Mutating an antibody Fv against a phage DUF3127 protein

The surface this antibody covered was a set of strands and connecting loops, together with an acidic, partly helical C-terminal tail. It belongs to a DUF3127 domain-containing protein from an uncultured Caudovirales phage. All structures and binding effects here came from computation, not experiment.

Target: MEELKAKGSIVLIGEPRQVSEKMNLREFVLSIGDKYPQLVQFQAVNERVKFLDGAKVGQECEVKFDLRGREYNGKYYVSLNAWDIRVEAAAPALKPISDEIDDDLPF

Starting Fv: VH: DVQLQESGPGLVKPSQSLSLTCSVTGYSILGLYVWSWIRQFPGNKLEWMGYIDPFGDTDFNPSLKSRFSITRDTSKNQFFLKLNSVTTEDTATYYCTRRHILQYSIPFWGQGTSVTVSS VL: DIQLTQTTSSLSASLGDRVTISCRASQDIYKNLNWYQQKPDGTVKLLIYYASKLASGVPSRFTASGSGRDYSLAISNLEQEDIATYFCQQTGSDPSTFGGGTKLEIK

Predicted starting complex, target first:
């Protein structure tokens, strides 16, 4: 099976949170593509949450991920489960896509 | 200055549809936000009704079933609620809200608009 | 659906007092609980997220704790501006649900 991977700038990083007895997760969003950027949400689960330690908005990031699908009430949902996350060190950061990011986050 | 303002009719007859508008100022409705409707019944009970996310996907409280929809008009910086087949039990104050897609708490609430369903 | 119970519907206290408001969930919600203040004019403000984390701009005299099914909000050194109704909200299971509210009055 081919690896699914993507590369983009980090535009959001959520706080780690427990969602069940066995599951800790941390969500993040990459801006993928140059001309028509796509805002794509990923999640890191359990041990992989720590891969985002020290990551900052604006850093380049490469993720390898699985598709996690489910059905609910006749609708089909997908999550992008990142299992390898490589954040590029100390490059000049691109500005966040929107000033609105800073106003909404609890941290 | 982010502000959310609900507008719409204050009185709706049973069996009709309720339509409300949330007008957003100070920020673009385009962005990494989840837009929701929450209503407060007489007696203070709050009910989360549903959301629309940045990708246009919606999810609704099962208690509302197929009666409820949320849409948006990005050119007007607005999003909307439609609730069909209303009864007196839909009498409430309706709030529009905004949260960031990675935030599960709700920091931005509108002022609320009172709706009465009555003959 | 997860029920949240705030057994005290109203409290009366004096300026400078400390009060505690309780919220009990019908099942474990793994700290996915938020606290809101609703002023008499209907305006709503986020106080606490993820059981114990203080939202931006909220005075440190607001504190909160809890785990499992049992959560509490404490307000120290009560001020006149604290006249409000306080709601808990769970985000651990869909649909999200709210407690019935606790009205605080200053005598």
């Amino acid at each position: 099976m081919e690896e699914l991977k993507a590369k983009g700038s980090i535009v959001l990083i959520g706080e780690p949170r427990q969602v069940s007895e066995k599951m800790n997760l941390r969500e993040f969003v990459l801006s993928i593509g140059d001309k028509y950027p796509q805002l794509v949400q990923f999640q890191a689960v359990n041990e992989r949450v720590k891969f985002l330690d020290g990551a900052k908005v604006g850093q380049e990031c490469e993720v390898k991920f699985d598709l996690r699908g489910r059905e609910y009430n006749g609708k089909y949902y997908v999550s992008l489960n990142a299992w390898d996350i490589r954040v590029e060190a100390a490059a000049p950061a691109l500005k966040p896509i929107s000033d609105e990011i800073d106003d909404d986050l609890p941290f | 200055d982010v502000q959310l303002q609900e507008s719409g009719p204050g009185l709706v007859k049973p069996s009709q549809s309720l339509s409300l508008t949330c007008s957003v100022t100070g920020y673009s409705i385009l962005g990494l936000y989840v837009w929701s409707w929450i209503r407060q019944f007489p007696g203070n009970k709050l009910e989360w009704m549903g959301y629309i996310d940045p990708f246009g996907d919606t999810d609704f409280n099962p208690s509302l079933k197929s009666r409820f929809s949320i849409t948006r008009d990005t050119s007007k910086n607005q999003f909307f609620l439609k609730l069909n087949s209303v009864t007196t039990e839909d009498t409430a104050t309706y709030y529009c809200t905004r949260r960031h897609i990675l935030q599960y708490s709700i920091p931005f609430w509108g002022q609320g608009t009172s709706v009465t369903v009555s003959s | 659906d997860i029920q949240l119970t705030q057994t005290t519907s109203s409290l009366s206290a004096s300026l400078g007092d400390r009060v505690t408001i309780s919220c009990r969930a019908s099942q474990d919600i793994y700290k996915n609980l938020n606290w809101y203040q609703q002023k008499p004019d209907g305006t709503v403000k986020l106080l606490i997220y993820y059981a114990s984390k203080l939202a931006s701009g909220v005075p440190s005299r607001f504190t909160a704790s809890g785990s499992g099914r049992d959560y509490s909000l404490a307000i120290s050194n009560l001020e006149q501006e604290d006249i409000a109704t306080y709601f808990c909200q769970q985000t651990g299971s869909d649909p999200s649900t709210f407690g019935g509210g606790t009205k605080l009055e200053i005598k």

Numbering is sequential along each chain, with no antibody scheme applied. Each round was compared with the parent, meaning the best design up to that point.

Round 1. Heavy-chain L32V+L102D changed a CDR-H1 leucine that rested on target Leu12, Val29 and Leu39, and a CDR-H3 leucine nestled among target Leu12, Ile13, Gly14, Glu27, Phe28, Val29 and Gln41. The pair was predicted to diminish binding, and no reliable pose emerged. Aspartate probably suited a largely hydrophobic patch beside Glu27 poorly, though the shorter valine may also have cost packing.

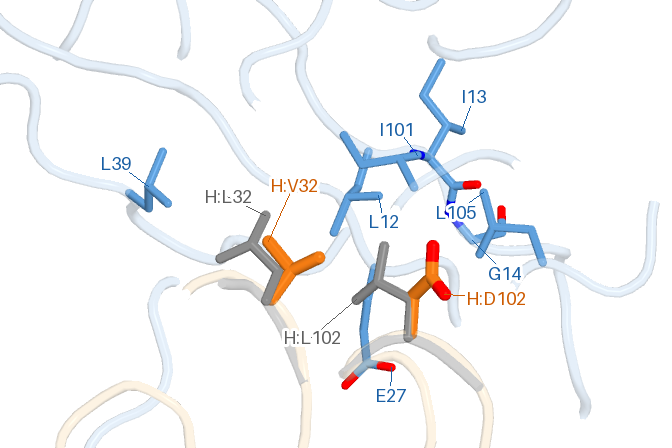
Heavy-chain L32V+L102D overlaid on the parent's pose near target Leu12, Glu27 and Leu39, with old side chains gray, new ones orange and target residues blue. The close-ups each come from a single predicted structure, whose polar contacts are dashed; a bond that most other predictions lack is treated as absent in the text.

Round 2. Heavy-chain Y27L+light-chain N32F replaced a tyrosine lying against target Glu100 and an asparagine hydrogen-bonded to the backbone of target Gln18. This variant came out behind in the prediction and could not be placed with confidence. Phenylalanine cannot make that hydrogen bond, and leucine lacks tyrosine's flat face, so either could have been responsible.

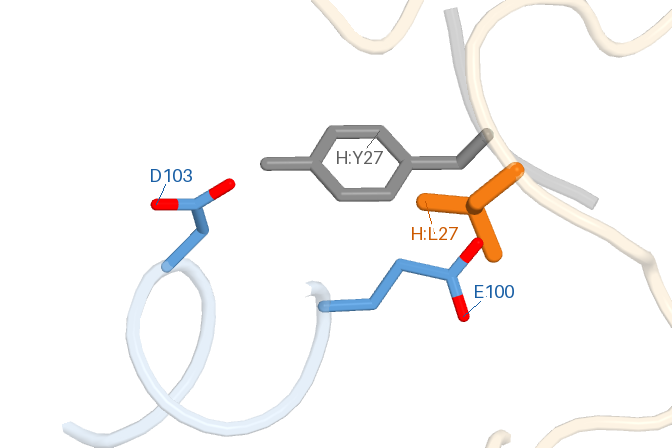
Heavy-chain Y27L overlaid on the parent's pose beside target Glu100 and Asp103.

Round 3. Heavy-chain Y33F removed the hydroxyl from a CDR-H1 tyrosine that hydrogen-bonded to target Glu100. Predicted binding stayed about the same. Phe33 made no consistent contact, and heavy-chain Tyr27 also lost its packing on Glu100. Apparently that hydrogen bond was worth little, perhaps because water solvates a glutamate about as well.

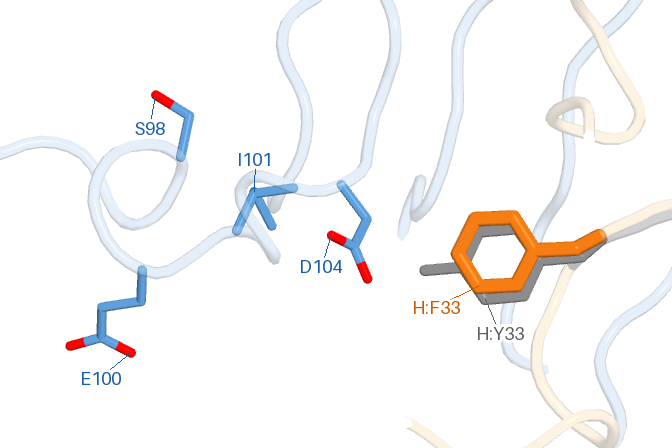
Heavy-chain Y33F with target Ser98, Glu100, Ile101 and Asp104.

Round 4. Heavy-chain H100V altered a CDR-H3 histidine that sat against target Leu12, Asp104 and Leu105. It came out level with the parent in the prediction and was not kept. Valine only grazed target Leu12 and Ile101, and the pose shifted. Heavy-chain Leu102 gained a backbone-to-backbone hydrogen bond with target Glu15, while heavy-chain Gln103 bonded to the backbone of target Ile13 and leaned on Gly14. Meanwhile, heavy-chain Leu32 left target Leu12 and Leu39, and heavy-chain Tyr33 lost its bond to target Glu100. Gains and losses seemed to cancel.

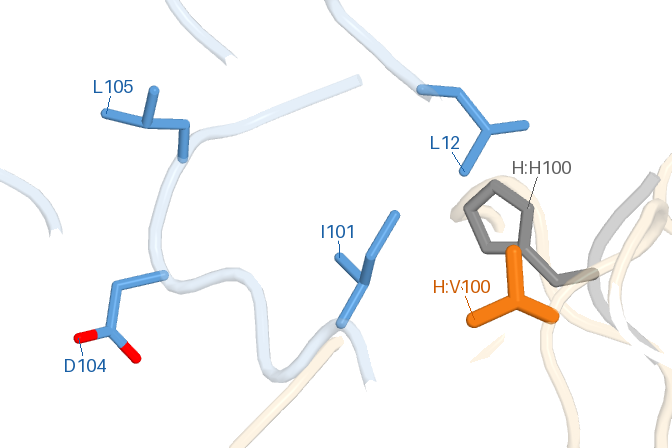
Heavy-chain H100V with target Leu12, Ile101, Asp104 and Leu105.

Round 5. Heavy-chain H100F+light-chain K53L changed the same histidine along with a CDR-L2 lysine that formed a salt bridge with target Glu15. Together they were expected to hurt binding, and the model gave no trustworthy pose. Since the histidine had already proved replaceable, the missing salt bridge was a reasonable suspect, but neither mutation was tested alone.

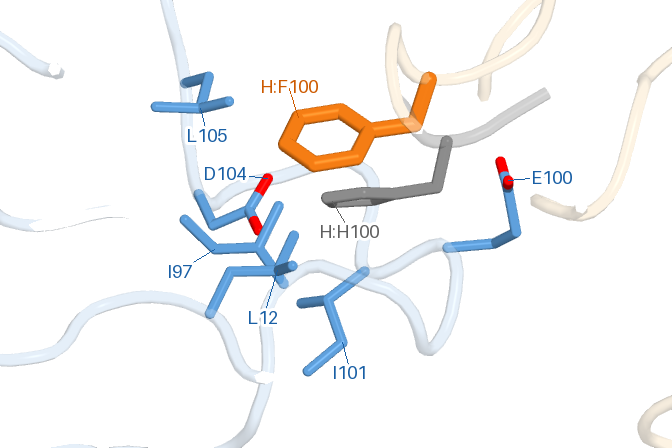
Heavy-chain H100F with target Leu12, Ile101, Asp104 and Leu105.

Round 6. Heavy-chain Y104E swapped out a CDR-H3 tyrosine that lay against target Arg17 and hydrogen-bonded to both Arg17 and Glu27. The prediction put it behind the parent, with no dependable pose. Glutamate might look like a good partner for arginine, but it gave up the ring and the hydrogen-bond donor, and it would likely repel Glu27.

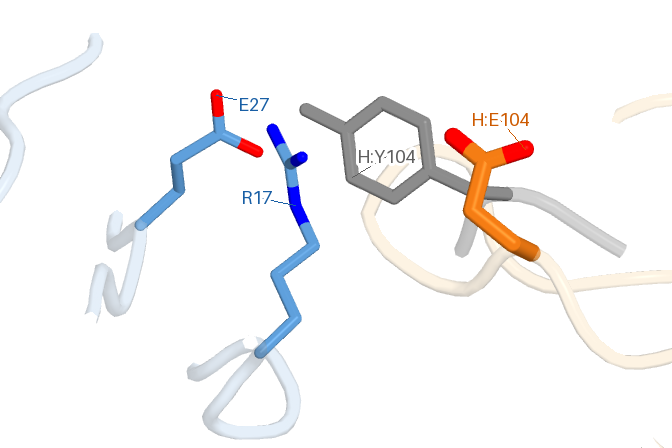
Heavy-chain Y104E with target Arg17 and Glu27.

Round 7. Light-chain Y30N+Y50H replaced two tyrosines. Tyr30 in CDR-L1 covered target Gln18, Ser20 and Glu21, while Tyr50 in CDR-L2 rested on target Arg17 and hydrogen-bonded to the Gln18 backbone. The combination was predicted to diminish binding and left the pose uncertain. Both replacements are smaller and probably could not reach as much of this strand, although their effects were not separated.

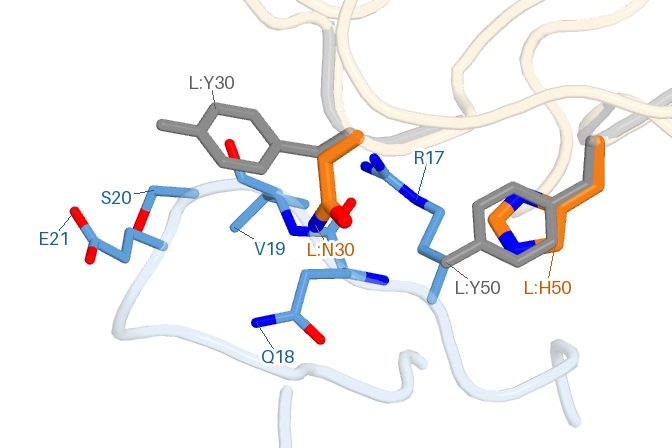
Light-chain Y30N+Y50H overlaid on the parent's pose along target Arg17 to Glu21.

Round 8. Heavy-chain Y33F+P54Y again removed the hydroxyl that bonded to target Glu100, and also replaced a CDR-H2 proline with no consistent target contact. This was predicted to boost binding greatly, and it became the parent. Neither new residue held a persistent contact, so the contacts did not explain the gain. Y33F alone had been neutral, which pointed to P54Y, by itself or in concert with Phe33. Removing proline may have let the loop settle differently.

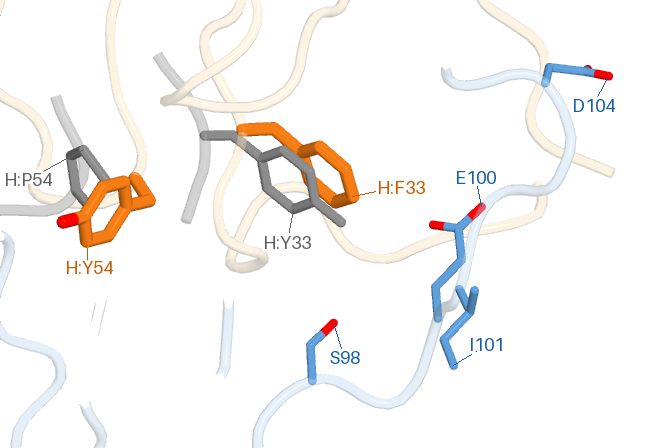
Heavy-chain Y33F+P54Y with target Ser98, Glu100, Ile101 and Asp104.

Round 9. Heavy-chain R98H+light-chain K53H put histidine at two basic positions. Arg98 in CDR-H3 had formed a salt bridge with target Asp104 at the start but only brushed target Glu100 in this parent, and Lys53 still paired with target Glu15. The variant fell far behind in the prediction, without a credible pose. Histidine is shorter and mostly uncharged at neutral pH, so the pair plausibly weakened attraction to these acidic residues.

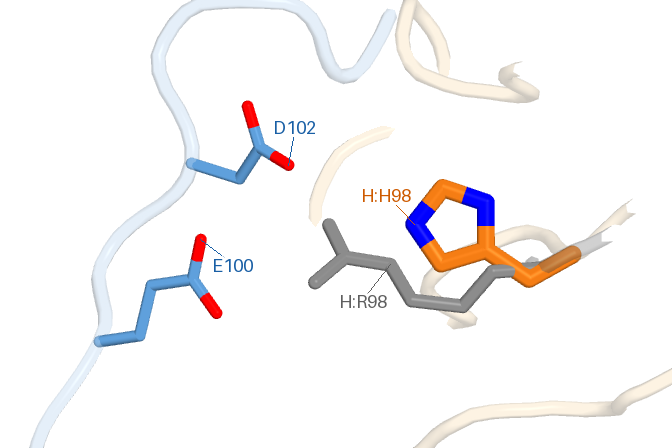
Heavy-chain R98H overlaid on the parent's pose near target Glu100 and Asp102.

Round 10. Heavy-chain Y27H+light-chain Y49V changed two tyrosines facing the target's tail. Tyr27 now lay on target Glu100 and hydrogen-bonded to its backbone and to Ser98. Tyr49, a framework residue, rested on target Pro106 and bonded to its backbone. The pair was expected to hurt binding badly, and no firm pose was found. Aromatic rings pack well on proline and valine has no substitute for the hydroxyl, but histidine's shorter reach could have mattered too.

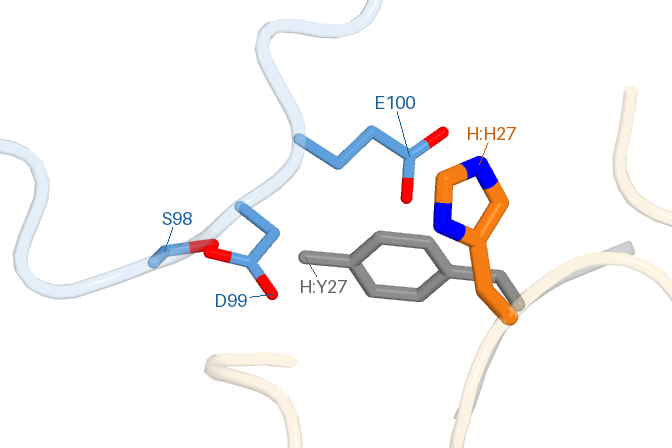
Heavy-chain Y27H overlaid on the parent's pose beside target Ser98, Asp99 and Glu100.

Round 11. Heavy-chain L102M+light-chain S56K changed the leucine seated among target Leu12, Ile13, Gly14, Glu27, Phe28 and Gln41, plus a CDR-L2 serine with no regular contact. Predicted binding diminished sharply, and the pose became unreliable. Methionine is also hydrophobic, so the patch may prefer leucine's branched shape, though an effect of the added lysine could not be excluded.

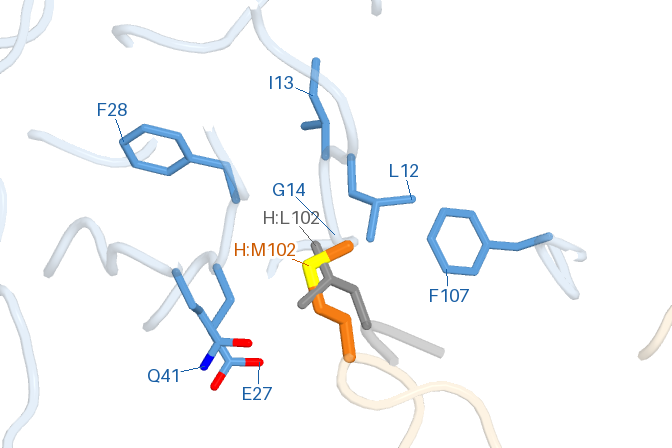
Heavy-chain L102M with target Leu12, Ile13, Gly14, Glu27, Phe28 and Gln41.

Round 12. Light-chain G92L added a side chain to a CDR-L3 glycine that had no lasting contact with the target. It came out ahead in the prediction and became the parent. Leu92 packed against target Val19, while heavy-chain Ile101 lost a contact with target Leu12. Covering a hydrophobic side chain on the strand that the light chain already held probably outweighed that loss.

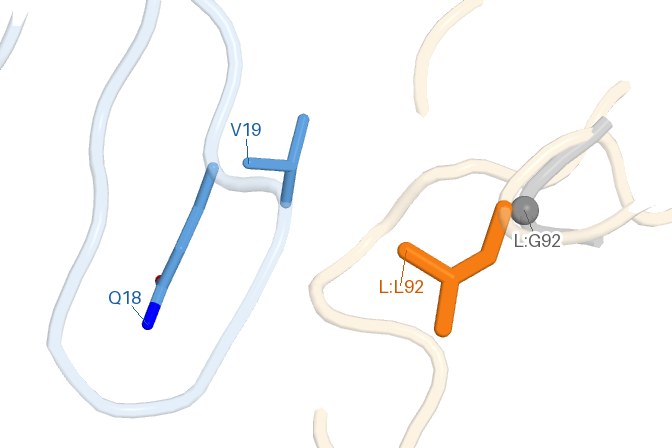
Light-chain G92L with target Gln18 and Val19.

Round 13. Heavy-chain F33Y+light-chain Y30G restored the hydroxyl to Phe33, which just skimmed target Asp104, and removed the side chain of Tyr30. That tyrosine covered target Gln18, Ser20 and Glu21 and bonded to the Glu21 backbone. The prediction put this variant far behind, with no convincing pose. Losing the whole ring seemed the likelier cause, given round 3, but the reversion might have mattered now that heavy-chain Tyr54 was present.

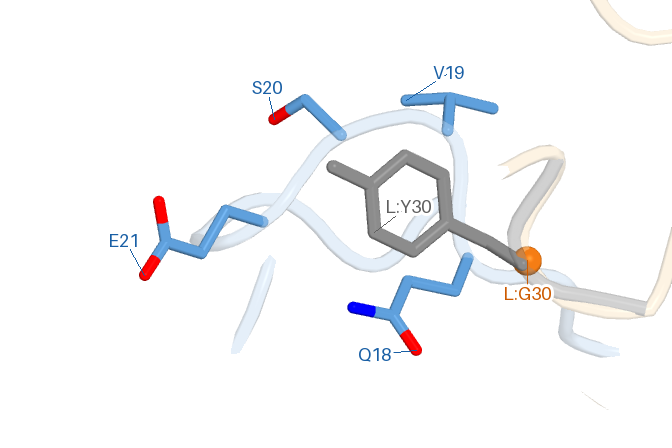
Light-chain Y30G overlaid on the parent's pose along target Gln18 to Glu21.

Round 14. Light-chain N32S shortened the CDR-L1 asparagine that hydrogen-bonded to the backbone of target Gln18. This alone was predicted to diminish binding severely, and the complex could not be modelled with confidence. Serine can form hydrogen bonds but was probably too short for this one. With phenylalanine also part of a losing pair in round 2, the site seemed to need both polarity and the right length.

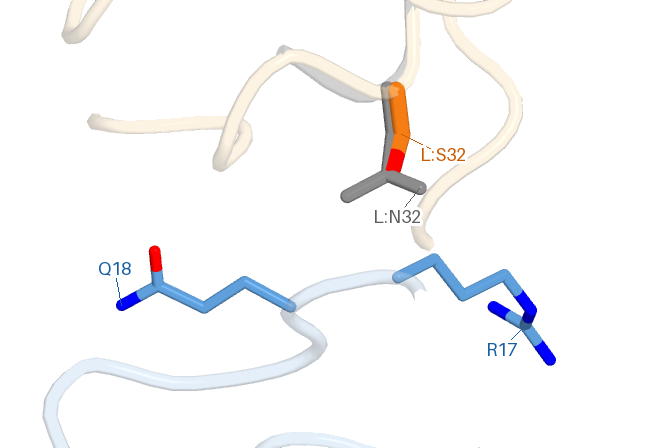
Light-chain N32S overlaid on the parent's pose beside target Arg17 and Gln18.

Round 15. Heavy-chain H100Y enlarged the histidine that now touched target Leu12 and Leu105. It was expected neither to help nor to hurt appreciably, so the parent stayed. Tyrosine kept the contact with Leu105 but not Leu12. As with valine, the result suggested a fairly tolerant position.

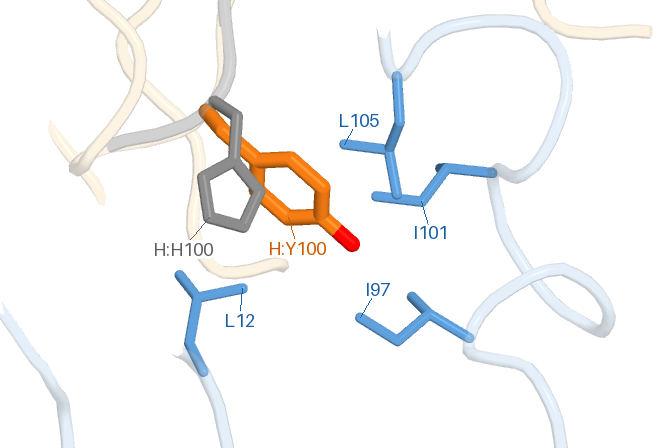
Heavy-chain H100Y with target Leu12, Ile97, Ile101 and Leu105.

The best design overall came from round 12 and carried heavy-chain Y33F+P54Y and light-chain G92L. It came out far ahead of the start in the prediction, with a moderately confident interface. In that model, heavy-chain Tyr54 packed against target Leu39, a contact not seen consistently in round 8.

Final Fv: VH: DVQLQESGPGLVKPSQSLSLTCSVTGYSILGLFVWSWIRQFPGNKLEWMGYIDYFGDTDFNPSLKSRFSITRDTSKNQFFLKLNSVTTEDTATYYCTRRHILQYSIPFWGQGTSVTVSS VL: DIQLTQTTSSLSASLGDRVTISCRASQDIYKNLNWYQQKPDGTVKLLIYYASKLASGVPSRFTASGSGRDYSLAISNLEQEDIATYFCQQTLSDPSTFGGGTKLEIK

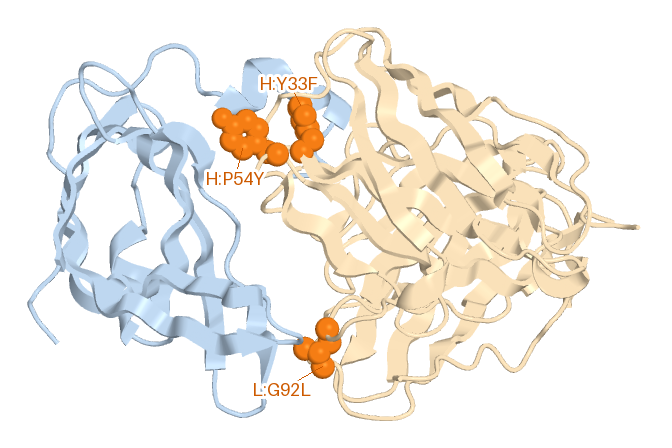
The final complex, with the target pale blue, the binder pale orange and side chains that differ from the start as orange spheres.

For this target, the predictions favored holding the stretch from Arg17 to Glu21 with both polar and hydrophobic side chains. The clearest evidence came from single mutations: light-chain position 32 preferred asparagine at the target's Gln18 backbone, heavy-chain 104 preferred tyrosine at target Arg17 and Glu27, and light-chain 92 gained from leucine against target Val19. Tyrosine at heavy-chain 54, alongside Phe33, accompanied the largest predicted gain.

Paired mutations gave less certain support for keeping heavy-chain Leu32 and Leu102 on the patch around target Leu12, light-chain Tyr30 and Tyr50 along the strand, and heavy-chain Tyr27 and light-chain Tyr49 on the tail. The same applied to positive charge at light-chain 53 and heavy-chain 98, facing target Glu15 and Asp104. Heavy-chain 100 accepted valine or tyrosine without benefit. The predictions argued against placing acids near target Glu27, shrinking the contacting tyrosines, and shortening the asparagine that reached the target's backbone.